# Reshaping a nanobody against a VbhA antitoxin domain

The nanobody studied here covers a mostly helical surface, where aromatic side chains lie among glutamates. That surface belongs to the antitoxin VbhA domain-containing protein of *Corynebacterium auriscanis*. Nothing was measured in an experiment: all structures and binding effects are computed.

Target sequence: MLTDREVYRWLDGRIPASVDRTSALNDLDADEDEEAVMSLVAEAFEEGELSLEIVETLKREYPESGYPLESIEWYERQIIENSFEK

Starting nanobody: QVQLQESGGGLVQAGGSLRLSCAAAGRDADKYFIGWFRQAPGKEREFVGTMGPDPSFIYYADSVKGRFIISRDNAKNTVYLQMNSLKPEDTAVYYCAAALLPRISASGYDYWGQGTQVTVSS

Co-folded model of the target and the binder:
């Protein structure tokens, strides 16, 4: 299991540089590493840069019920629903 | 643009209950997560809970889980925070906030209400 900071680095490497990191970096500066991950997830989702492959990895790293898994699953449902509407 | 207005704050004795309301107005207000935050004097704003436009998505901070209940009346564009078994440490200004995504940090919320004071006396 990766630490939250390690998950952030992994995610940061898979999300295009064009996605705004301002909120995520503020979270890292405050040592709120889990929230930094979820800030970057949110920004990637808004820009259409959150893939189901990334979601699957996040579910493996955050497997316990509650936050952030429930938020990750919400993003998954949105991605799947949007693909049916396209 | 979403406008939010909290109401229902007041003075209540420990062990009592109070219901806060968050009235939302504006384009697509029904598509927002409505989160509740609180701020006690000298402390940072604390996440309390959030409810999404999806009726199954509700999430609570551990400090209030089992005591606070968020509900939503889409016909009135209003979200409620039912606060039960209140303790003096629940004393704070309570804010509702709106975001398009399921966030628990204040920075993730785009629109904010003015706040309503809740005071729990021992």
């Amino acid at each position: 299991m990766l630490t939250d900071r390690e998950v952030y680095r992994w995610l940061d490497g898979r999300i295009p540089a064009s996605v705004d990191r301002t909120s995520a970096l503020n979270d890292l500066d405050a040592d709120e590493d889990e929230e930094a991950v979820m800030s970057l997830v949110a920004e990637a989702f808004e820009e259409g840069e959150l893939s189901l492959e990334i979601v699957e990895t996040l579910k493996r790293e955050y497997p316990e019920s509650g936050y952030p898994l429930e938020s990750i699953e919400w993003y998954e449902r949105q991605i799947i629903e949007n693909s049916f509407e396209k | 643009q979403v406008q939010l207005q909290e109401s229902g704050g007041g003075l209540v004795q420990a062990g009592g209950s109070l219901r806060l309301s968050c009235a939302a107005a504006g384009r697509d207000a029904d598509k927002y997560f409505i989160g509740w935050f609180r701020q006690a004097p000298g402390k940072e704003r604390e996440f309390v809970g959030t409810m999404g436009p999806d009726p199954s998505f509700i999430y609570y901070a551990d400090s209030v889980k089992g005591r606070f209940i968020i509900s939503r009346d889409n016909a009135k564009n209003t979200v409620y925070l039912q606060m039960n078994s209140l303790k003096p440490e629940d004393t704070a200004v309570y804010y509702c906030a709106a975001a398009l995504l399921p966030r628990i940090s204040a920075s993730g919320y785009d629109y904010w209400g003015q706040g309503t004071q809740v005071t729990v006396s021992s």

Residues are numbered sequentially along each chain, without an antibody numbering scheme. Each mutant is compared with the baseline, the best design so far, and its swaps are dropped unless it becomes the new baseline.

## CDR3 against the target's helices

The first mutant is L101F+R103E. The binder's Leu101 rests against target residues Ala42, Phe45, Glu46 and Trp74, while Arg103 forms a salt bridge with Glu35, hydrogen-bonds to Ser39 and touches Ala42. The pair is predicted to be strongly deleterious. No reliable binding mode emerges; repulsion between the new glutamate and Glu35 is a plausible cause.

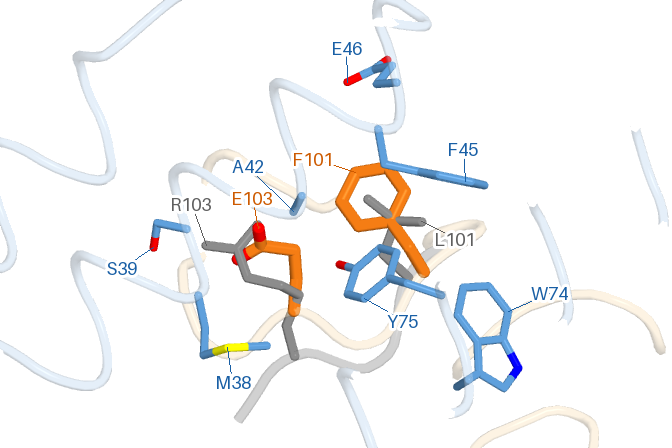
L101F+R103E near target Ser39, Ala42, Phe45 and Trp74, with old side chains gray, new ones orange and target residues blue. Here and below, any dashes link polar atoms that lie close in one sampled model; the description keeps to bonds found in a majority of the models.

P102T replaces a proline that nestles against the target's Ser71, Trp74 and Tyr75, with a backbone hydrogen bond to Ser71. The predicted effect is deleterious, and the binder's placement becomes uncertain. Proline's rigid ring may help shape the loop for this site.

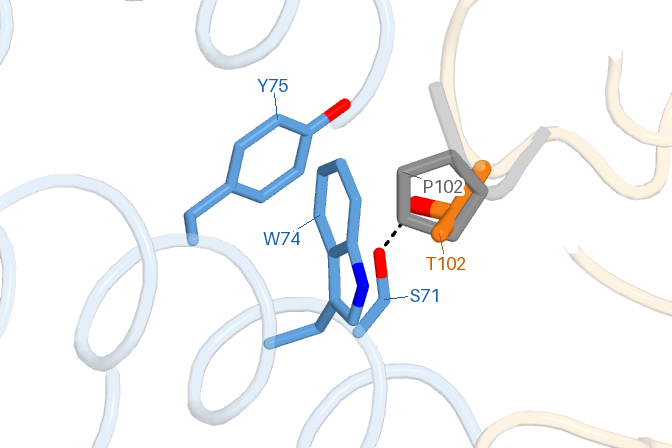
P102T beside target Ser71, Trp74 and Tyr75.

## The loops around target Tyr67 and Trp74

F57Y+I104W+S105Y alters two loops. In CDR2, Phe57 lies on the target's Glu70, Ser71 and Trp74; in CDR3, Ile104 touches target Tyr67 and Ser105 hydrogen-bonds to Glu35. This mutant is predicted to be strongly beneficial and becomes the baseline.

Tyr57 keeps the old contacts and adds a hydrogen bond to Ser71. Trp104 spreads across target Gly66, Tyr67 and Glu70, while Tyr105 meets Glu35 and Tyr67 and hydrogen-bonds to Glu34. The binder's Tyr59 also trades its Tyr67 contact for a hydrogen bond to Glu70. Broader packing and new polar bonds probably both help, though this mutant cannot apportion the credit.

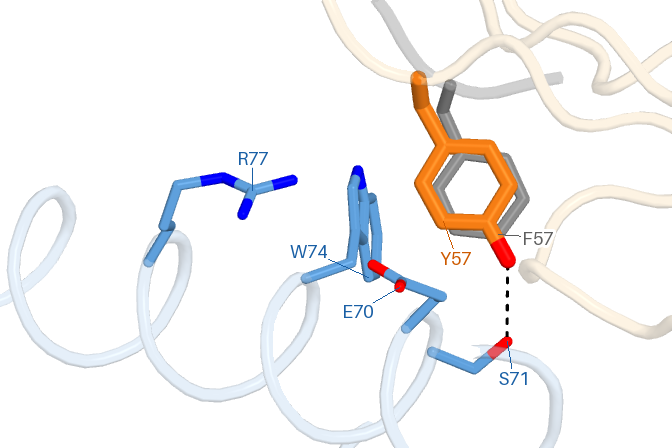
F57Y among target Glu70, Ser71, Trp74 and Arg77.

S56V+Y57S+Y105W replaces both new tyrosines, the partners of target Ser71 and Glu34, along with CDR2's Ser56, which grazes target Arg77. The prediction is strongly deleterious, with no dependable complex. Losing the ring at 57 and the hydroxyl at 105 could each contribute.

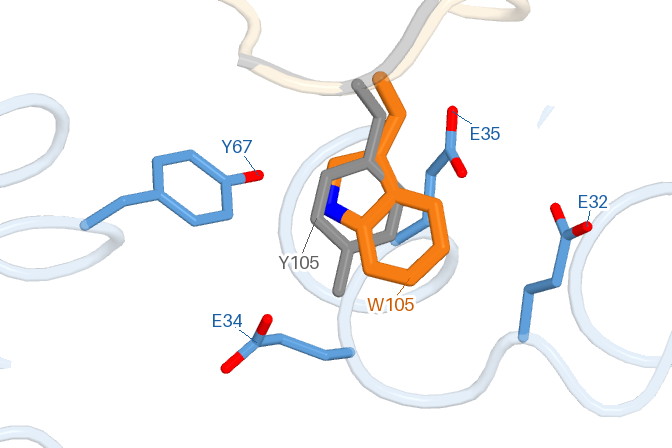
Y105W near target Glu32, Glu34, Glu35 and Tyr67.

F33G+Y59V+Y105R reaches all three loops: CDR1's Phe33 leans on target Trp74, Tyr59 bonds to Glu70, and Tyr105 bonds to Glu34. Together the swaps are predicted to be highly deleterious. The binder finds no convincing position, perhaps because three contacting rings vanish at once.

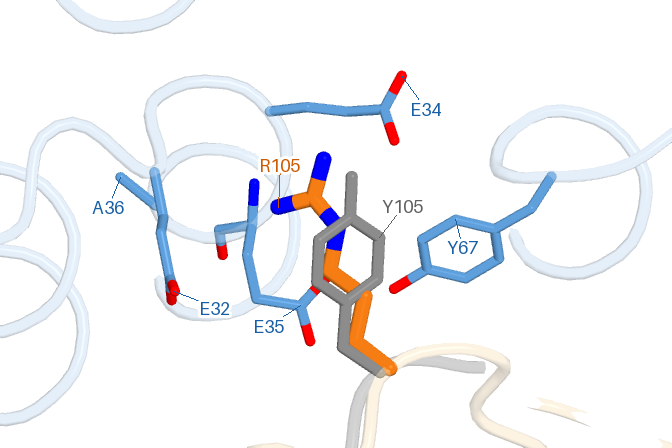
Y105R, overlaid on the baseline's pose, near target Glu34, Glu35 and Tyr67.

Next, F33T+Y57F changes two binder residues that touch target Trp74, the second also bonded to Ser71. A strongly deleterious effect is predicted, and the binding mode is unresolved. Either the missing ring at 33 or the missing hydroxyl at 57 may be responsible.

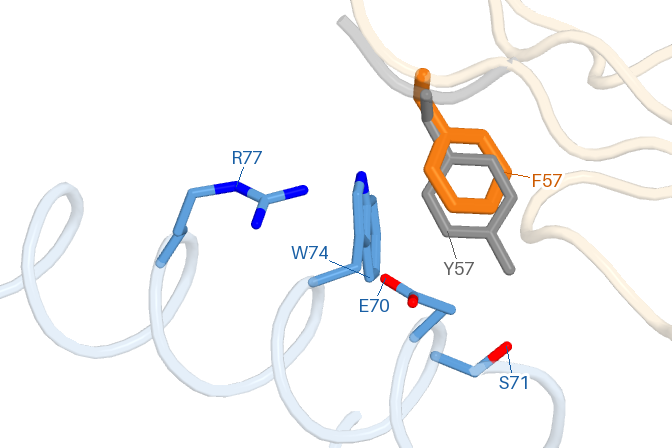
Y57F, overlaid on the baseline's pose, beside target Glu70, Ser71 and Trp74.

## The aromatic patch and its neighbors

L101F now appears alone, replacing a leucine that touches target Ala42, Phe45, Glu46, Trp74 and, in this baseline, Tyr75. The swap is predicted to be beneficial and is carried forward. Phe101 retains all these contacts except Trp74, and the binder's Arg103 gains a hydrogen bond to the backbone of target Met38. A ring probably suits these aromatic surroundings, which points to R103E as the first mutant's problem, although the baseline has since changed.

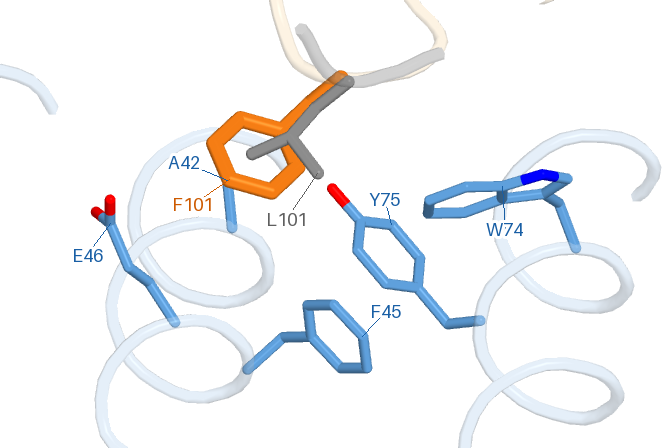
L101F among target Ala42, Phe45, Glu46, Trp74 and Tyr75.

In F33R+S56R+P102L, the outgoing residues are Phe33 on target Trp74, Ser56 at the fringe of Arg77, and Pro102 against Ser71, Trp74 and Tyr75. The combination is predicted to be severely deleterious. With no trustworthy structure the cause is unclear, though replacing Pro102 was already unfavorable alone.

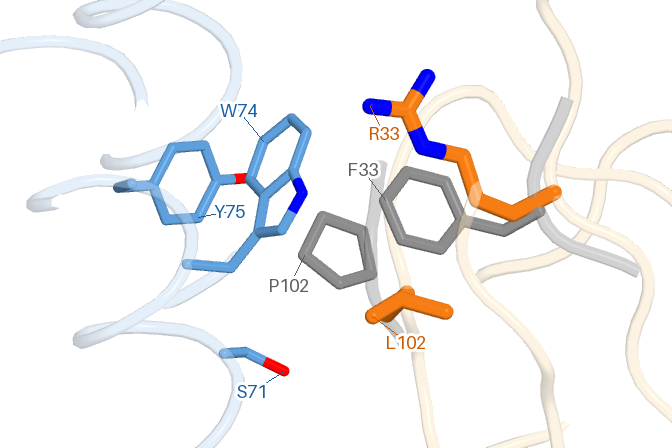
P102L and F33R, overlaid on the baseline's pose, near target Ser71, Trp74 and Tyr75.

F33W+Y57V enlarges one binder side chain touching target Trp74 and shrinks another, which also contacts Glu70 and Ser71. This is predicted to be strongly deleterious, leaving no clear docking arrangement. Valine cannot supply tyrosine's ring or hydroxyl, so the result says little about tryptophan at 33.

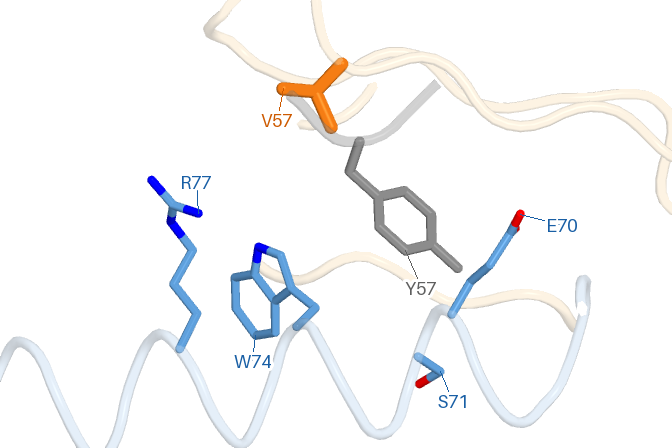
Y57V beside target Glu70, Ser71 and Trp74.

R103P+W104F exchanges the arginine that engages target Glu35, Met38 and Ser39, and the tryptophan covering Gly66, Tyr67 and Glu70. The predicted outcome is sharply deleterious. No credible complex is obtained; proline may distort CDR3, and the smaller ring may cover less surface.

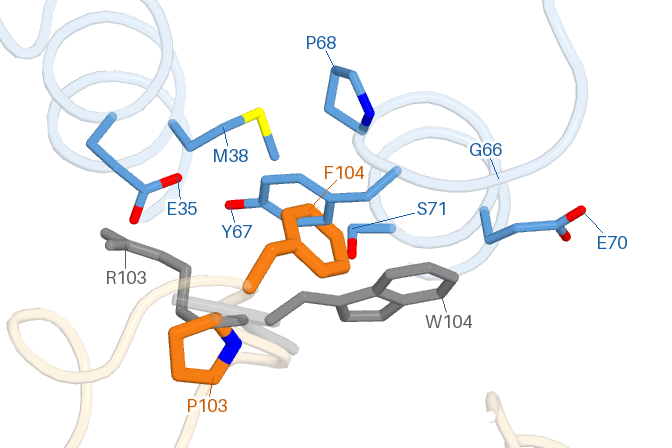
R103P+W104F, overlaid on the baseline's pose, near target Glu35, Met38, Tyr67 and Glu70.

Y57F removes only the hydroxyl from the tyrosine that bonds to target Ser71 and rests on Glu70 and Trp74. It is predicted to be strongly deleterious. Phe57 keeps only Trp74, and the binder's Tyr59 loses its hydrogen bond to Glu70. In CDR3, Phe101 shifts from Glu46 to Trp74 and Pro102 loses Tyr75. The hydroxyl seems to hold a wider set of contacts in register.

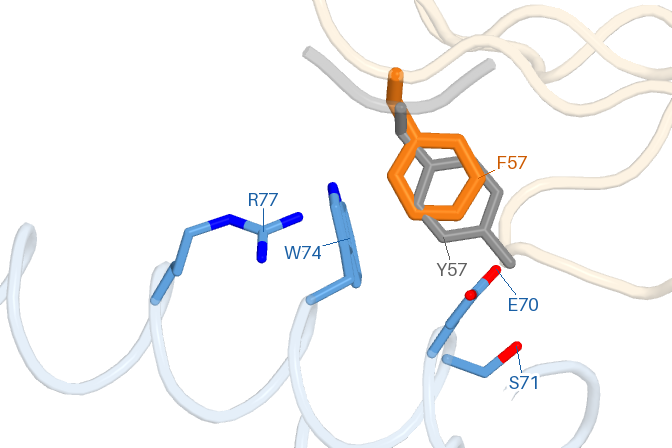
Y57F with target Glu70, Ser71, Trp74 and Arg77.

## The edge at target Glu46

L100K puts a positive charge in CDR3, where Leu100 makes no lasting contact with the target. Predicted to be beneficial, it joins the baseline. Lys100 forms a salt bridge with target Glu46, the likely source of the gain. Elsewhere, the binder's Phe101 picks up Trp74 and Tyr105 settles against Glu34, while Arg103 loses its bond to the Met38 backbone.

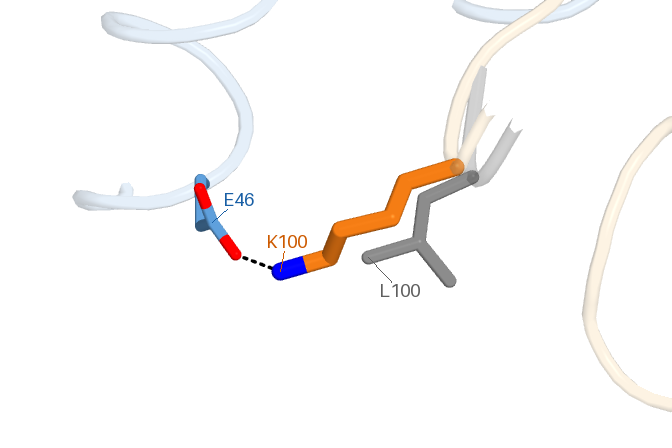
L100K beside target Glu46.

S56A+F101Y alters the serine that brushes target Arg77 and the ring seated among Ala42, Phe45, Glu46, Trp74 and Tyr75. The mutant is predicted to be neutral, so the baseline stands. Ala56 has no steady partner, and Tyr101 adds a hydrogen bond to Glu46. Losses elsewhere, including the bond from the binder's Tyr105 to Glu34, may offset it.

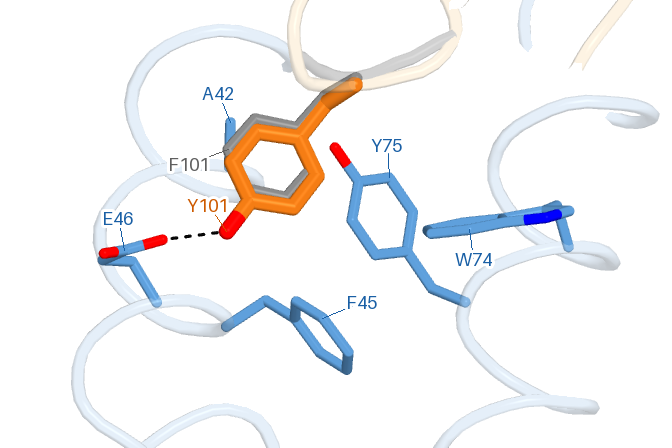
F101Y among target Phe45, Glu46, Trp74 and Tyr75.

Y57H+F101Y pairs the same swap in the aromatic patch with a change to the tyrosine on target Glu70, Ser71 and Trp74. Here the prediction is strongly deleterious. His57 hydrogen-bonds to Trp74 but leaves Glu70 and Ser71, Tyr101 no longer meets Glu46, and the binder's Tyr59 loses its Glu70 bond. Since F101Y was tolerated alongside S56A, histidine is the likelier cause.

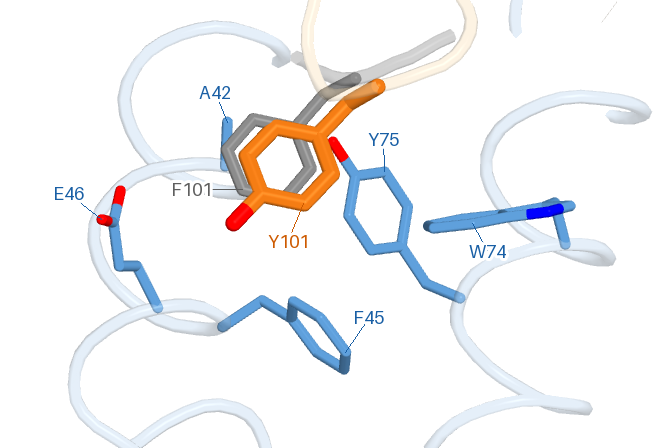
F101Y near target Ala42, Phe45, Glu46 and Trp74.

## The helix bearing target Glu35 and Met38

R103W replaces the arginine that pairs with target Glu35, hydrogen-bonds to Ser39 and lies against Met38. The swap is predicted to be highly deleterious. Trp103 touches Met38 and Ala42 without those polar bonds, and the binder's Tyr57 loses Glu70 and Ser71. The bulky ring may nudge the binder out of alignment.

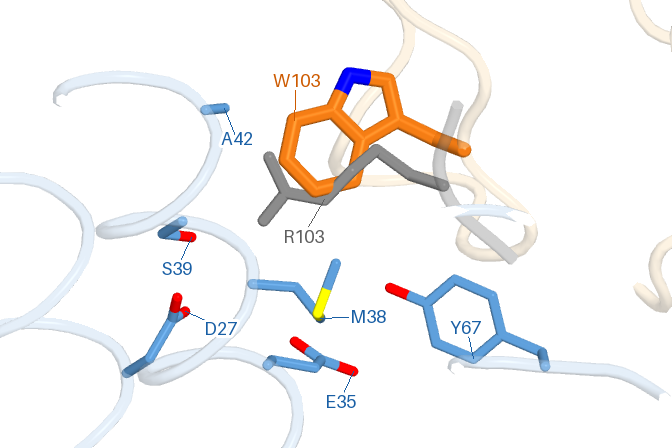
R103W near target Glu35, Met38, Ser39 and Ala42.

R103F+G108S changes that same arginine together with CDR3's Gly108, which only skims target Glu35. This pair is predicted to be beneficial and becomes the baseline. Phe103 lies on Met38, Ser39 and Ala42, while Ser108 hydrogen-bonds to Glu35. Phenylalanine may fit where tryptophan is too large, with serine taking over the polar role, but neither swap is tested alone.

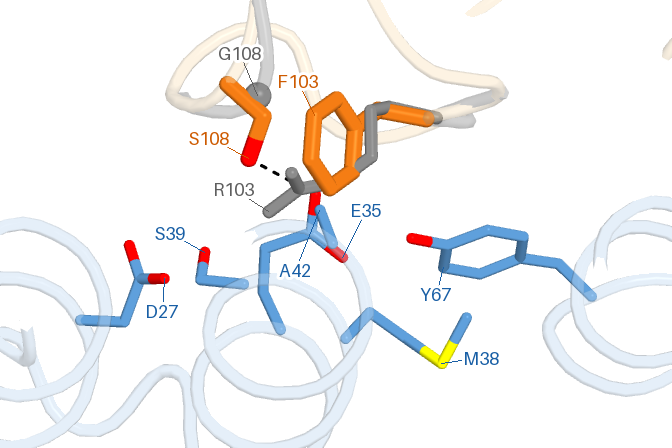
R103F+G108S near target Glu35, Met38, Ser39 and Ala42.

## The whole interface

The best design carries F57Y+L100K+L101F+R103F+I104W+S105Y+G108S. Relative to the start, these swaps are predicted to be strongly beneficial, and the interface is modelled with confidence.

Final nanobody: QVQLQESGGGLVQAGGSLRLSCAAAGRDADKYFIGWFRQAPGKEREFVGTMGPDPSYIYYADSVKGRFIISRDNAKNTVYLQMNSLKPEDTAVYYCAAAKFPFWYASSYDYWGQGTQVTVSS

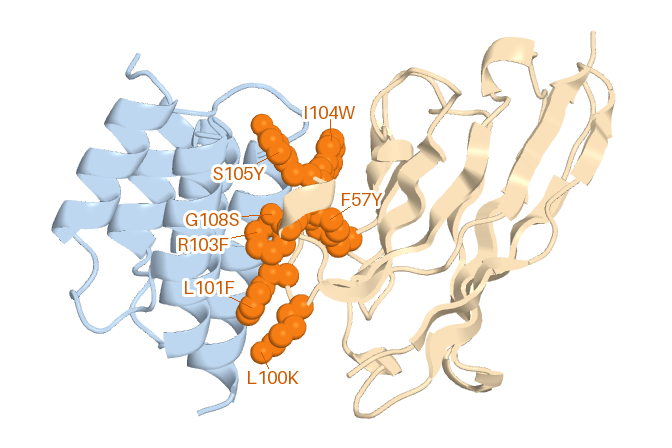
The final complex, with the target pale blue, the binder pale orange and side chains that differ from the start as orange spheres.

The predictions favor a binder that lays rings on this target and gives its glutamates polar partners. The clearest requirement is tyrosine at binder position 57, with its ring on target Trp74 and a hydrogen bond to Ser71. Single swaps also support Pro102, Phe101 in the aromatic patch, and Lys100 opposite target Glu46.

Support for the binder's Trp104 and Tyr105 around target Tyr67, and for Phe103 with Ser108 along the Glu35 helix, comes from combined swaps. The same caution applies to keeping the binder's Phe33 and Tyr59.

The predictions argue against removing the hydroxyl at 57, replacing the proline at 102, or stripping several contacting rings at once. At 103, they disfavor tryptophan and probably glutamate and proline too.